Q: One isoleucine on the target, a DUF1090 family protein from Duganella lactea, lies beneath several side chains of an 85-residue minibinder. What surrounds it?

Target: MKKYLMYLFLVASVAPGLAQAQSRREMCMEKCTAEPGMLNTARQQAHDAKLKQLQDQKAAATDPQVKKQLAEQEEAELEKYQTAVEKVCKHICSAFPQ

Starting binder: NNEEKKEKKRWKIIQQYKKELEKAGLDEKKIEKVALKYGRKFKKAGLPLDAVLQILKGLIEFVTGLSPKRAQKIVKKVEKKLKAD

Computed backbone of the complex, before any changes:
Amino acid sequence: MKKYLMYLFLVASVAPGLAQAQSRREMCMEKCTAEPGMLNTARQQAHDAKLKQLQDQKAAATDPQVKKQLAEQEEAELEKYQTAVEKVCKHICSAFPQ
Amino acid sequence: NNEEKKEKKRWKIIQQYKKELEKAGLDEKKIEKVALKYGRKFKKAGLPLDAVLQILKGLIEFVTGLSPKRAQKIVKKVEKKLKAD
């Protein structure tokens, strides 16, 4: 019983102390990928406009299959834009130390 | 601190580069001219050449939509000129 309690104390002490500090590159990635987008005024506006269009069409649709297709298009647009942002941010943040 | 000031300056240059790339559109000669101008600014701001080239390529692809192959061709031309500086 006492030996297992000492193990739990040691594990708890070591586990919290092993938390890794965020690097300058990781901070760069977080800032670069954040919303609102720091990188793109025109492309962000086009993305926002496309999302708005899909959301409005989805709200107006009465056919459940049409609503489902529009929801899938909305998710695809979100993923496409986020992927493009992450890619360019990796290039930019390569200038920041790990 | 000094590192924060350097990072703010890098971001300001990145925003300016992005805006001029938007104006260049798909005109590869204009894109090369803009990339060279901003490559020099990044170099003067203390970035090592490999980091400069990564930023130049990434923003060409992101902003203009050029393929990685075409963006790389432009960046190779810019690299030669930056090394000649």
């Amino acid at each position: 019983m006492k030996k297992y309690l000492m193990y739990l104390f040691l594990v708890a002490s070591v586990a919290p102390g092993l938390a890794q500090a965020q690097s300058r590159r990781e901070m760069c990635m977080e800032k670069c990928t954040a919303e609102p987008g720091m990188l793109n005024t025109a492309r962000q506006q086009a993305h926002d406009a496309k999302l708005k269009q899909l959301q409005d069409q989805k709200a107006a649709a009465t056919d459940p299959q049409v609503k489902k297709q529009l929801a899938e298009q909305e998710e695809a647009e979100l993923e496409k834009y986020q992927t493009a942002v992450e890619k360019v941010c990796k290039h930019i943040c390569s200038a920041f130390p790990q | 601190n000094n590192e924060e000031k350097k990072e703010k300056k890098r971001w300001k240059i990145i925003q300016q580069y992005k805006k001029e790339l938007e104006k260049a559109g798909l005109d590869e000669k204009k894109i090369e001219k803009v990339a060279l101008k901003y490559g020099r600014k990044f170099k003067k701001a203390g970035l090592p050449l490999d980091a400069v080239l990564q930023i130049l390529k990434g923003l060409i692809e992101f902003v203009t939509g050029l393929s990685p192959k075409r963006a790389q061709k432009i960046v190779k031309k810019v690299e030669k000129k930056l090394k000649a500086d």

A: That is target Ile92, covered by binder Trp11, Ile14, Ile55 and Leu59 from the first and third helices. Nearby, binder Phe62 occupies a largely nonpolar patch, while binder Glu7 and Glu61 form salt bridges with target Arg24 and Lys87. All structures and binding changes here are computed, and none is confirmed by measurement.

Q: What's the verdict on W11Y, E20A and I55T together? Binder Trp11 packs against target Cys28, Cys32 and Ile92, Ile55 meets Ile92, and Glu20 has no steady partner.

A: Unfavourable, with far weaker predicted binding and no reliable pose. Shrinking two side chains around target Ile92 may leave it poorly covered.

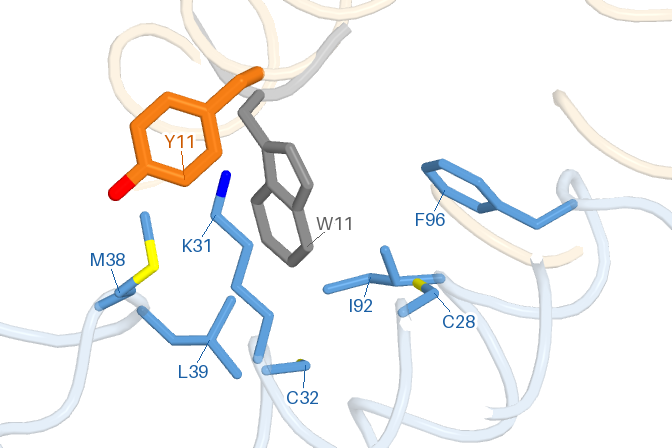
W11Y overlaid on the earlier pose near target Cys28, Cys32 and Ile92, with old side chains gray, new ones orange and target residues blue. Only one of the repeated predictions is pictured each time, with dashes for its possible hydrogen bonds; some don't hold up in repeat predictions, and the text doesn't count them.

Q: Which way does affinity move with E3R, A51S and F62L? Binder Glu3 grazes target Arg24, Ala51 meets Ala95, and Phe62 contacts Leu39, Arg43, Ala84, Val85 and Val88.

A: Downward, in the prediction, with an uncertain pose. Leucine may underfill the ring's patch, though the other replacements could contribute.

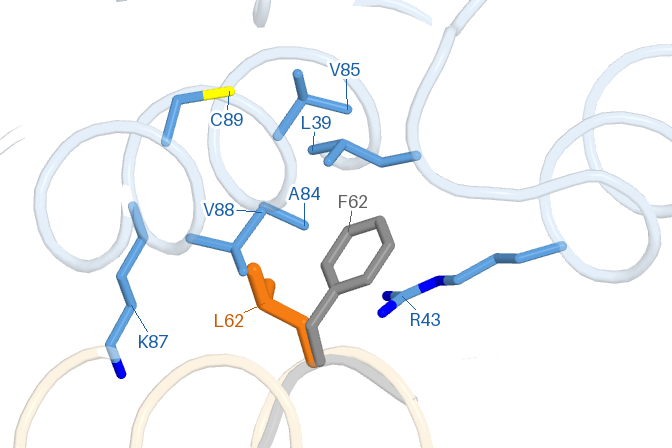
F62L overlaid on the earlier pose near target Leu39, Arg43, Val85 and Val88.

Q: Does E22Q hurt? Binder Glu22 only brushes target Asn40, Thr41 and Ala42.

A: Yes, predicted binding suffers, and the placement becomes unreliable. The charge may matter, but such faint contacts don't explain the loss.

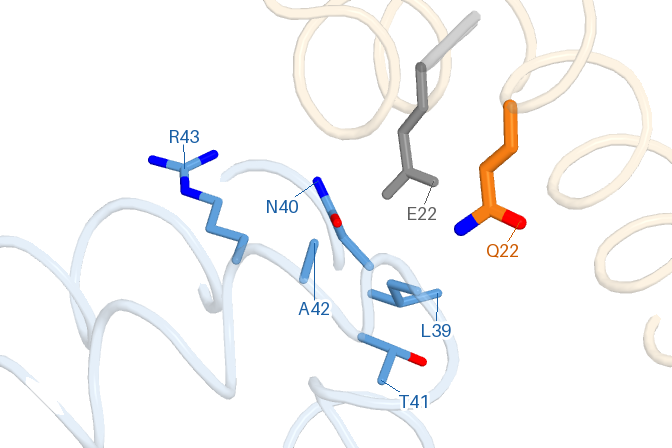
E22Q near target Asn40, Thr41 and Ala42.

Q: After E7F, does binding go down? Binder Glu7 rests against target Phe96 and pairs with Arg24.

A: Yes, it is predicted to fall sharply, with no settled pose. A ring cannot make that salt bridge, which may be why.

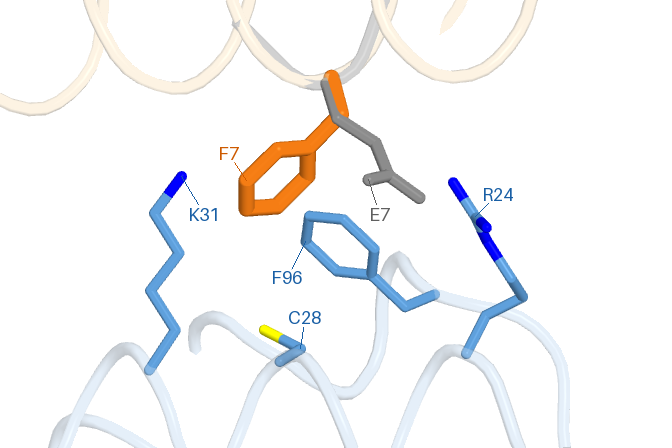
E7F overlaid on the earlier pose near target Arg24 and Phe96.

Q: Does E7R, replacing the same glutamate, retain less affinity than the running best?

A: Yes, far less is expected, again without a dependable pose. A positive charge facing target Arg24 probably turns attraction into repulsion.

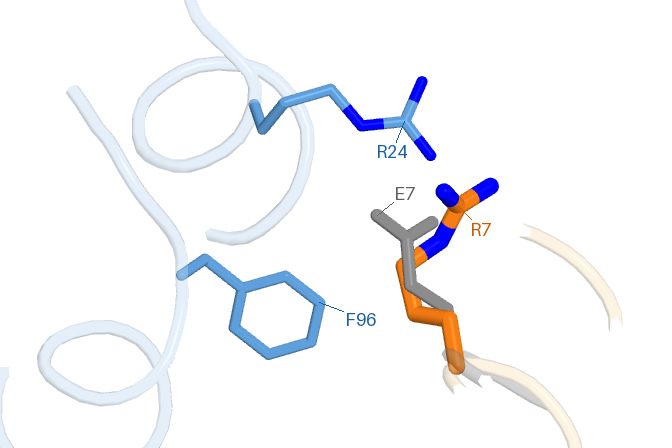
E7R overlaid on the earlier pose near target Arg24 and Phe96.

Q: Would E3T, E7M and R10S give me a better binder? Besides Glu7's contacts, binder Glu3 skims target Arg24, and Arg10 skims Ala95 and Phe96.

A: No, a worse one is predicted, its placement unclear. Losing the acid at position 7 is again a plausible cause, though not isolated here.

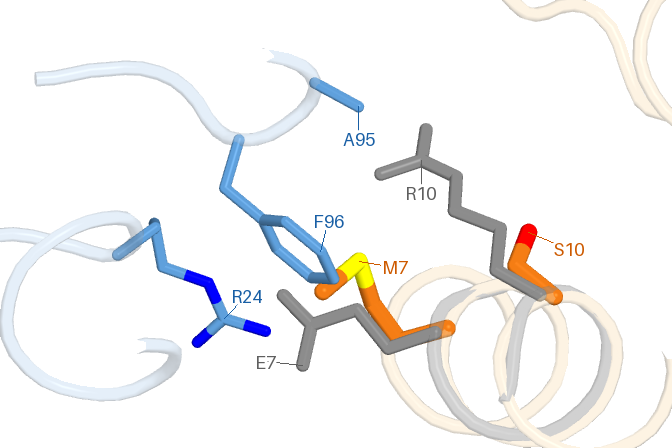
E7M and R10S overlaid on the earlier pose near target Arg24, Ala95 and Phe96.

Q: What's the verdict on E7R, K18R and E61D? Binder Glu7 and Glu61 hold the salt bridges, and Lys18 lightly touches target Leu39, Asn40 and Thr41.

A: Unfavourable: modelled binding is far weaker, and no pose is convincing. E7R does that alone, so this says little about the others.

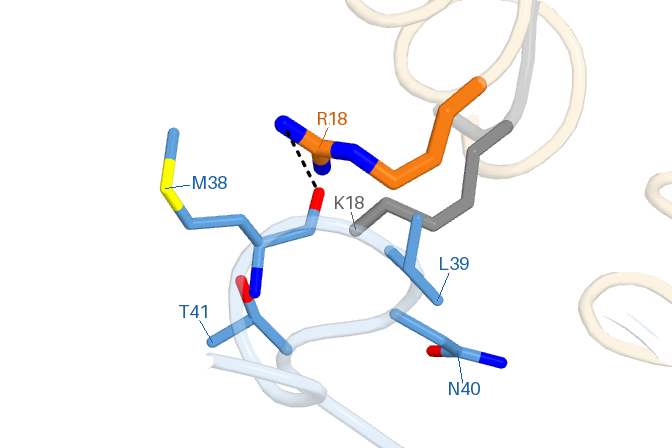
K18R near target Leu39, Asn40 and Thr41.

Q: Where does affinity go with R10L, W11E and E28P? Binder Arg10 grazes target Ala95 and Phe96, Trp11 covers Cys28, Cys32 and Ile92, and Glu28 makes no lasting contact.

A: Steeply downward in the model, with no trustworthy pose. Glutamate likely suits that nonpolar surface poorly, and proline may disturb the binder's second helix.

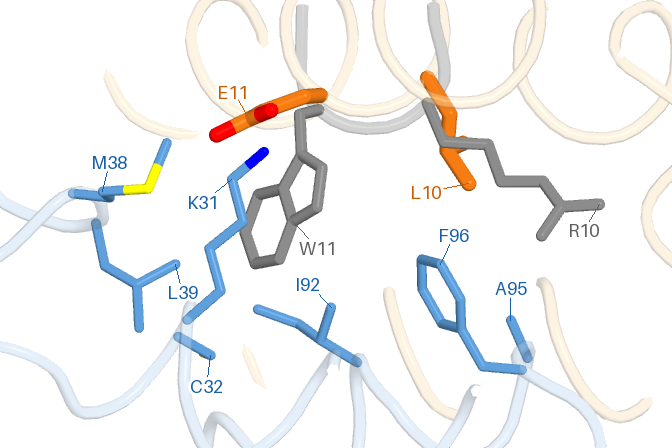
W11E and R10L overlaid on the earlier pose near target Cys32, Ile92 and Phe96.

Q: Before I order P48S, does it hurt? Binder Pro48 sits in a loop without steady target contact.

A: No, it is predicted to help, and this becomes the running best. Ser48 has no steady partner either, so contacts don't explain the gain.

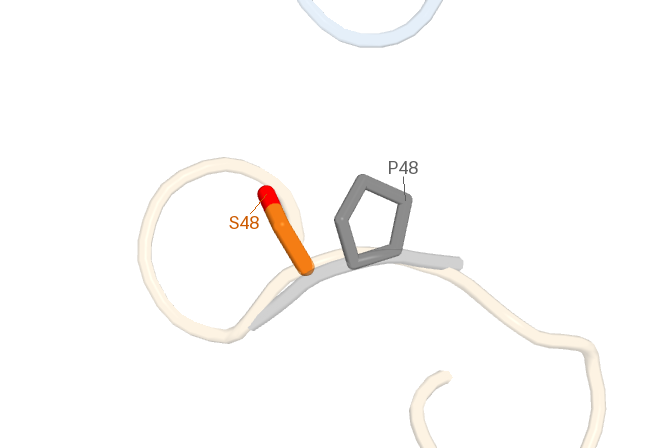
P48S, with no target residue close enough to draw.

Q: Does binding drop after E22S, I55M and E61D? Binder Glu22 now meets target Thr41 and hydrogen-bonds to Ala42's backbone, Ile55 touches Ile92, and Glu61 pairs with Lys87.

A: Yes, the computed drop is large and the pose doubtful. Serine and aspartate may be too short to reach those partners, but no replacement is isolated.

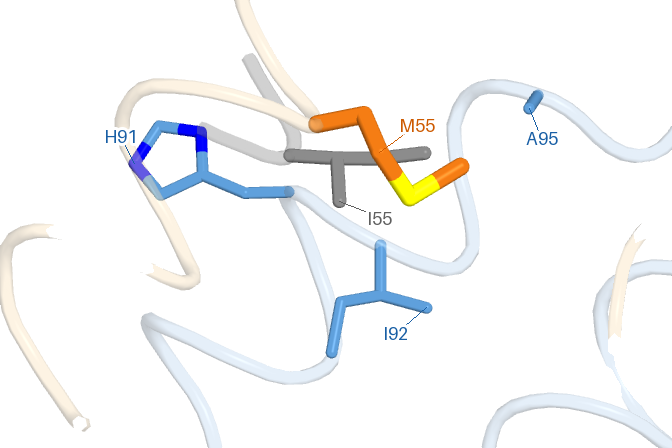
I55M near target His91, Ile92 and Ala95.

Q: Does a design with R10Q, E22I and L59G retain less affinity? Binder Arg10 now leans on target Phe96, Glu22 meets Thr41 and Ala42, and Leu59 covers Val88 and Ile92.

A: Yes, far less is predicted, with no clear placement. Among other possible causes, glycine removes a central side chain and tends to loosen helices.

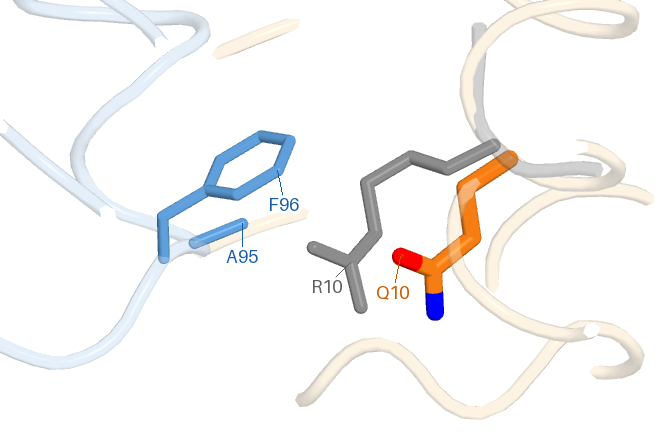
R10Q overlaid on the earlier pose near target Ala95 and Phe96.

Q: Would I55T alone, replacing an isoleucine against target Ile92, give a better binder?

A: No, a far worse one by prediction, lacking a reliable pose. In these surroundings, smaller, more polar threonine may give up needed packing.

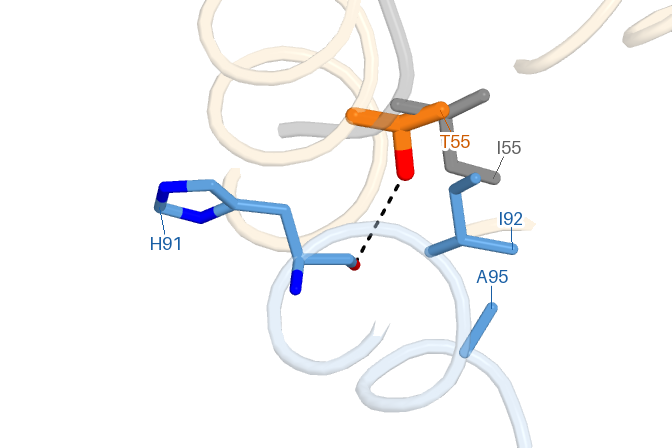
I55T near target His91, Ile92 and Ala95.

Q: What's the verdict on Q16E? Binder Gln16 has no regular target partner.

A: Neutral. Predicted binding is about unchanged, probably because Glu16 also stays clear of the target. The running best stands.

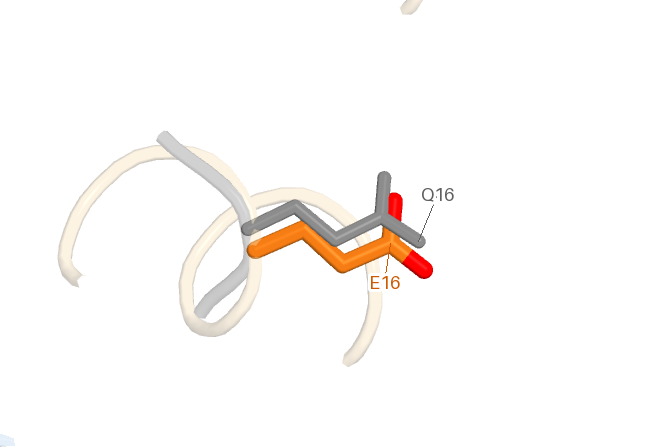
Q16E, with no target residue near enough to show.

Q: Which way does affinity move with R10F, K18M and I55T? Binder Arg10 touches target Phe96, Lys18 meets Thr41 and hydrogen-bonds to the Met38 and Asn40 backbones, and Ile55 contacts Ile92.

A: Far upward in the prediction, making this the running best. Binder Phe10 spans target Ile92, Ala95 and Phe96, Met18 lies against Leu39 and Thr41, and Thr55 only grazes His91 and Ile92. Binder Glu22 gains packing against Ala42, while Trp11 loses Lys31 and Phe96, and Gln15 loses packing against Met38. The new nonpolar coverage may offset threonine's earlier cost, though neither Phe10 nor Met18 can take sole credit.

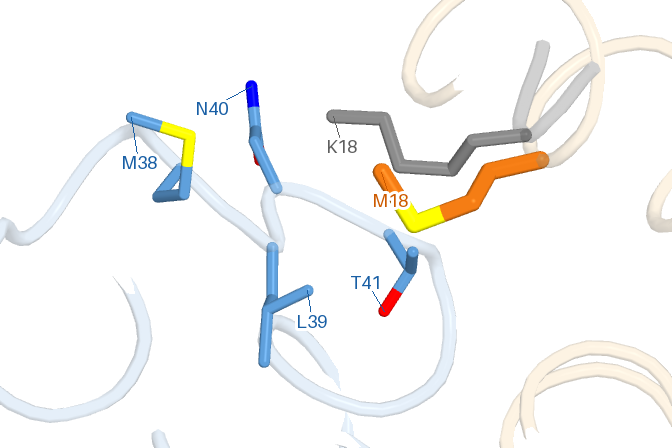
K18M near target Met38, Leu39, Asn40 and Thr41.

Q: Do E3D, I14V and Q15H hurt? Binder Glu3 now forms a salt bridge with target Arg24, Ile14 touches Ile92, and Gln15 brushes Gly37 and Met38.

A: No, they are essentially neutral in the model, and aren't kept. Binder His15 packs against target Met38 and hydrogen-bonds to its backbone, but Asp3 scarcely reaches Arg24, Val14 leaves Ile92, and Trp11 loses Cys28. Gains and losses may cancel.

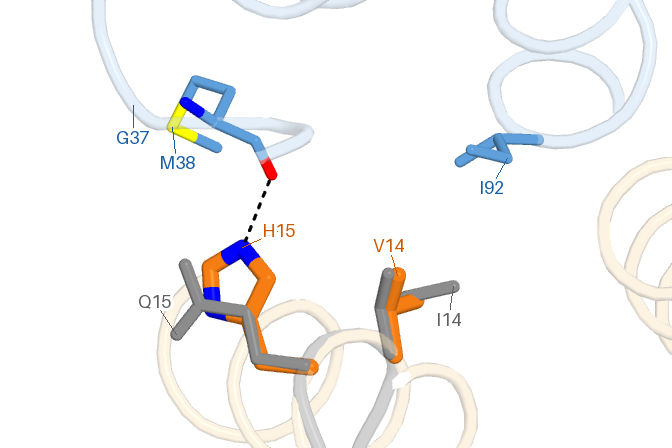
Q15H and I14V near target Gly37, Met38 and Ile92.

Q: Does binding go down with Q16E on this running best, where binder Gln16 still lacks a partner?

A: No, it is expected to stay level, so Gln16 remains. Glutamate again makes no steady contact, which likely explains the tolerance.

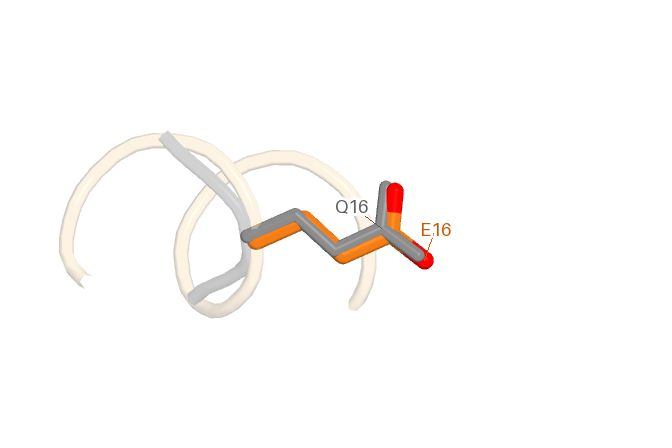
Q16E, with no target residue within drawing range.

Q: Does a design with I14V, L47V and K57A retain less affinity? Binder Ile14 meets target Ile92, loop residue Leu47 meets Ala95, and Lys57 has no steady contact.

A: No, it is predicted to hold more, and becomes the running best. Binder Val14 keeps target Ile92, Val47 just skims Ala95, and Ala57 stays clear. Binder Gln54 now packs against His91, and Thr55 hydrogen-bonds to His91's backbone and packs against Ile92, although Glu22 loses packing against Ala42. The smaller side chains may together let the third helix settle closer.

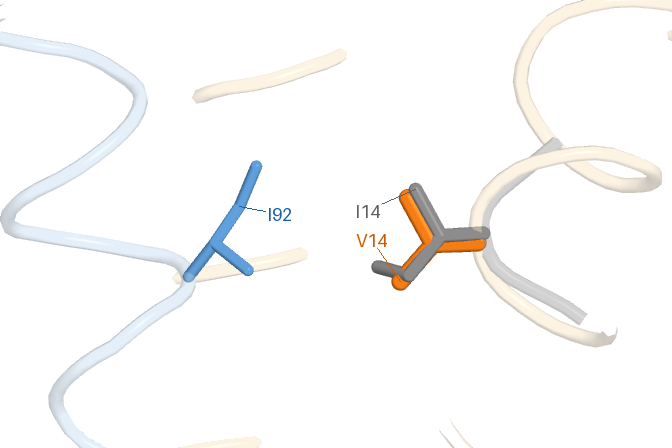
I14V beside target Ile92.

Q: Which design is best overall?

A: That last one, carrying R10F, I14V, K18M, L47V, P48S, I55T and K57A. Its modelled interface is confident, and its predicted binding far exceeds the start's.

Final binder: NNEEKKEKKFWKIVQQYMKELEKAGLDEKKIEKVALKYGRKFKKAGVSLDAVLQTLAGLIEFVTGLSPKRAQKIVKKVEKKLKAD

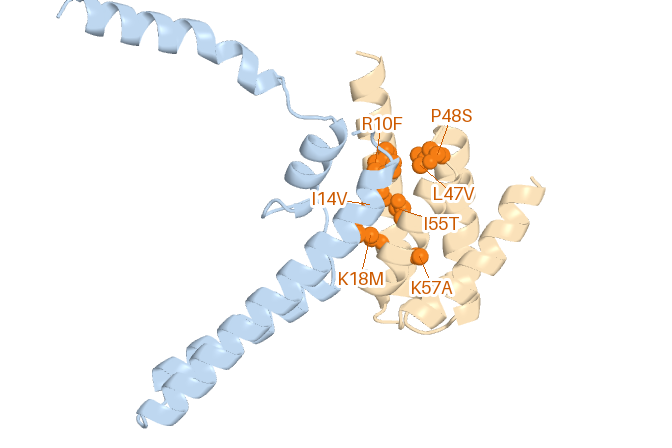
The final complex, with the target pale blue, the binder pale orange and changed side chains as orange spheres.

Q: What does this target want from a binder?

A: The predictions favor nonpolar cover around target Ile92: aromatic rings at binder positions 10 and 11, valine or isoleucine at 14, and leucine at 59. Binder Met18 against target Leu39 and Thr41, and Phe62 among Leu39, Tyr81, Val85 and Val88, extend that surface.

Around it, they favor polar side chains with reach: binder Glu61 for target Lys87, Gln54 for His91, and Gln15 and Glu22 for the Met38 and Ala42 backbones. They also favor Glu7, although its final contact is with target Phe96, without the Arg24 salt bridge. Serine is preferred to proline at binder 48, while position 16 tolerates an acid.

They argue against replacing binder Glu7 or Glu22 and, less certainly, against shrinking Trp11, Leu59 or Phe62. Threonine at 55 depends on context, faring well only alongside Phe10 and Met18.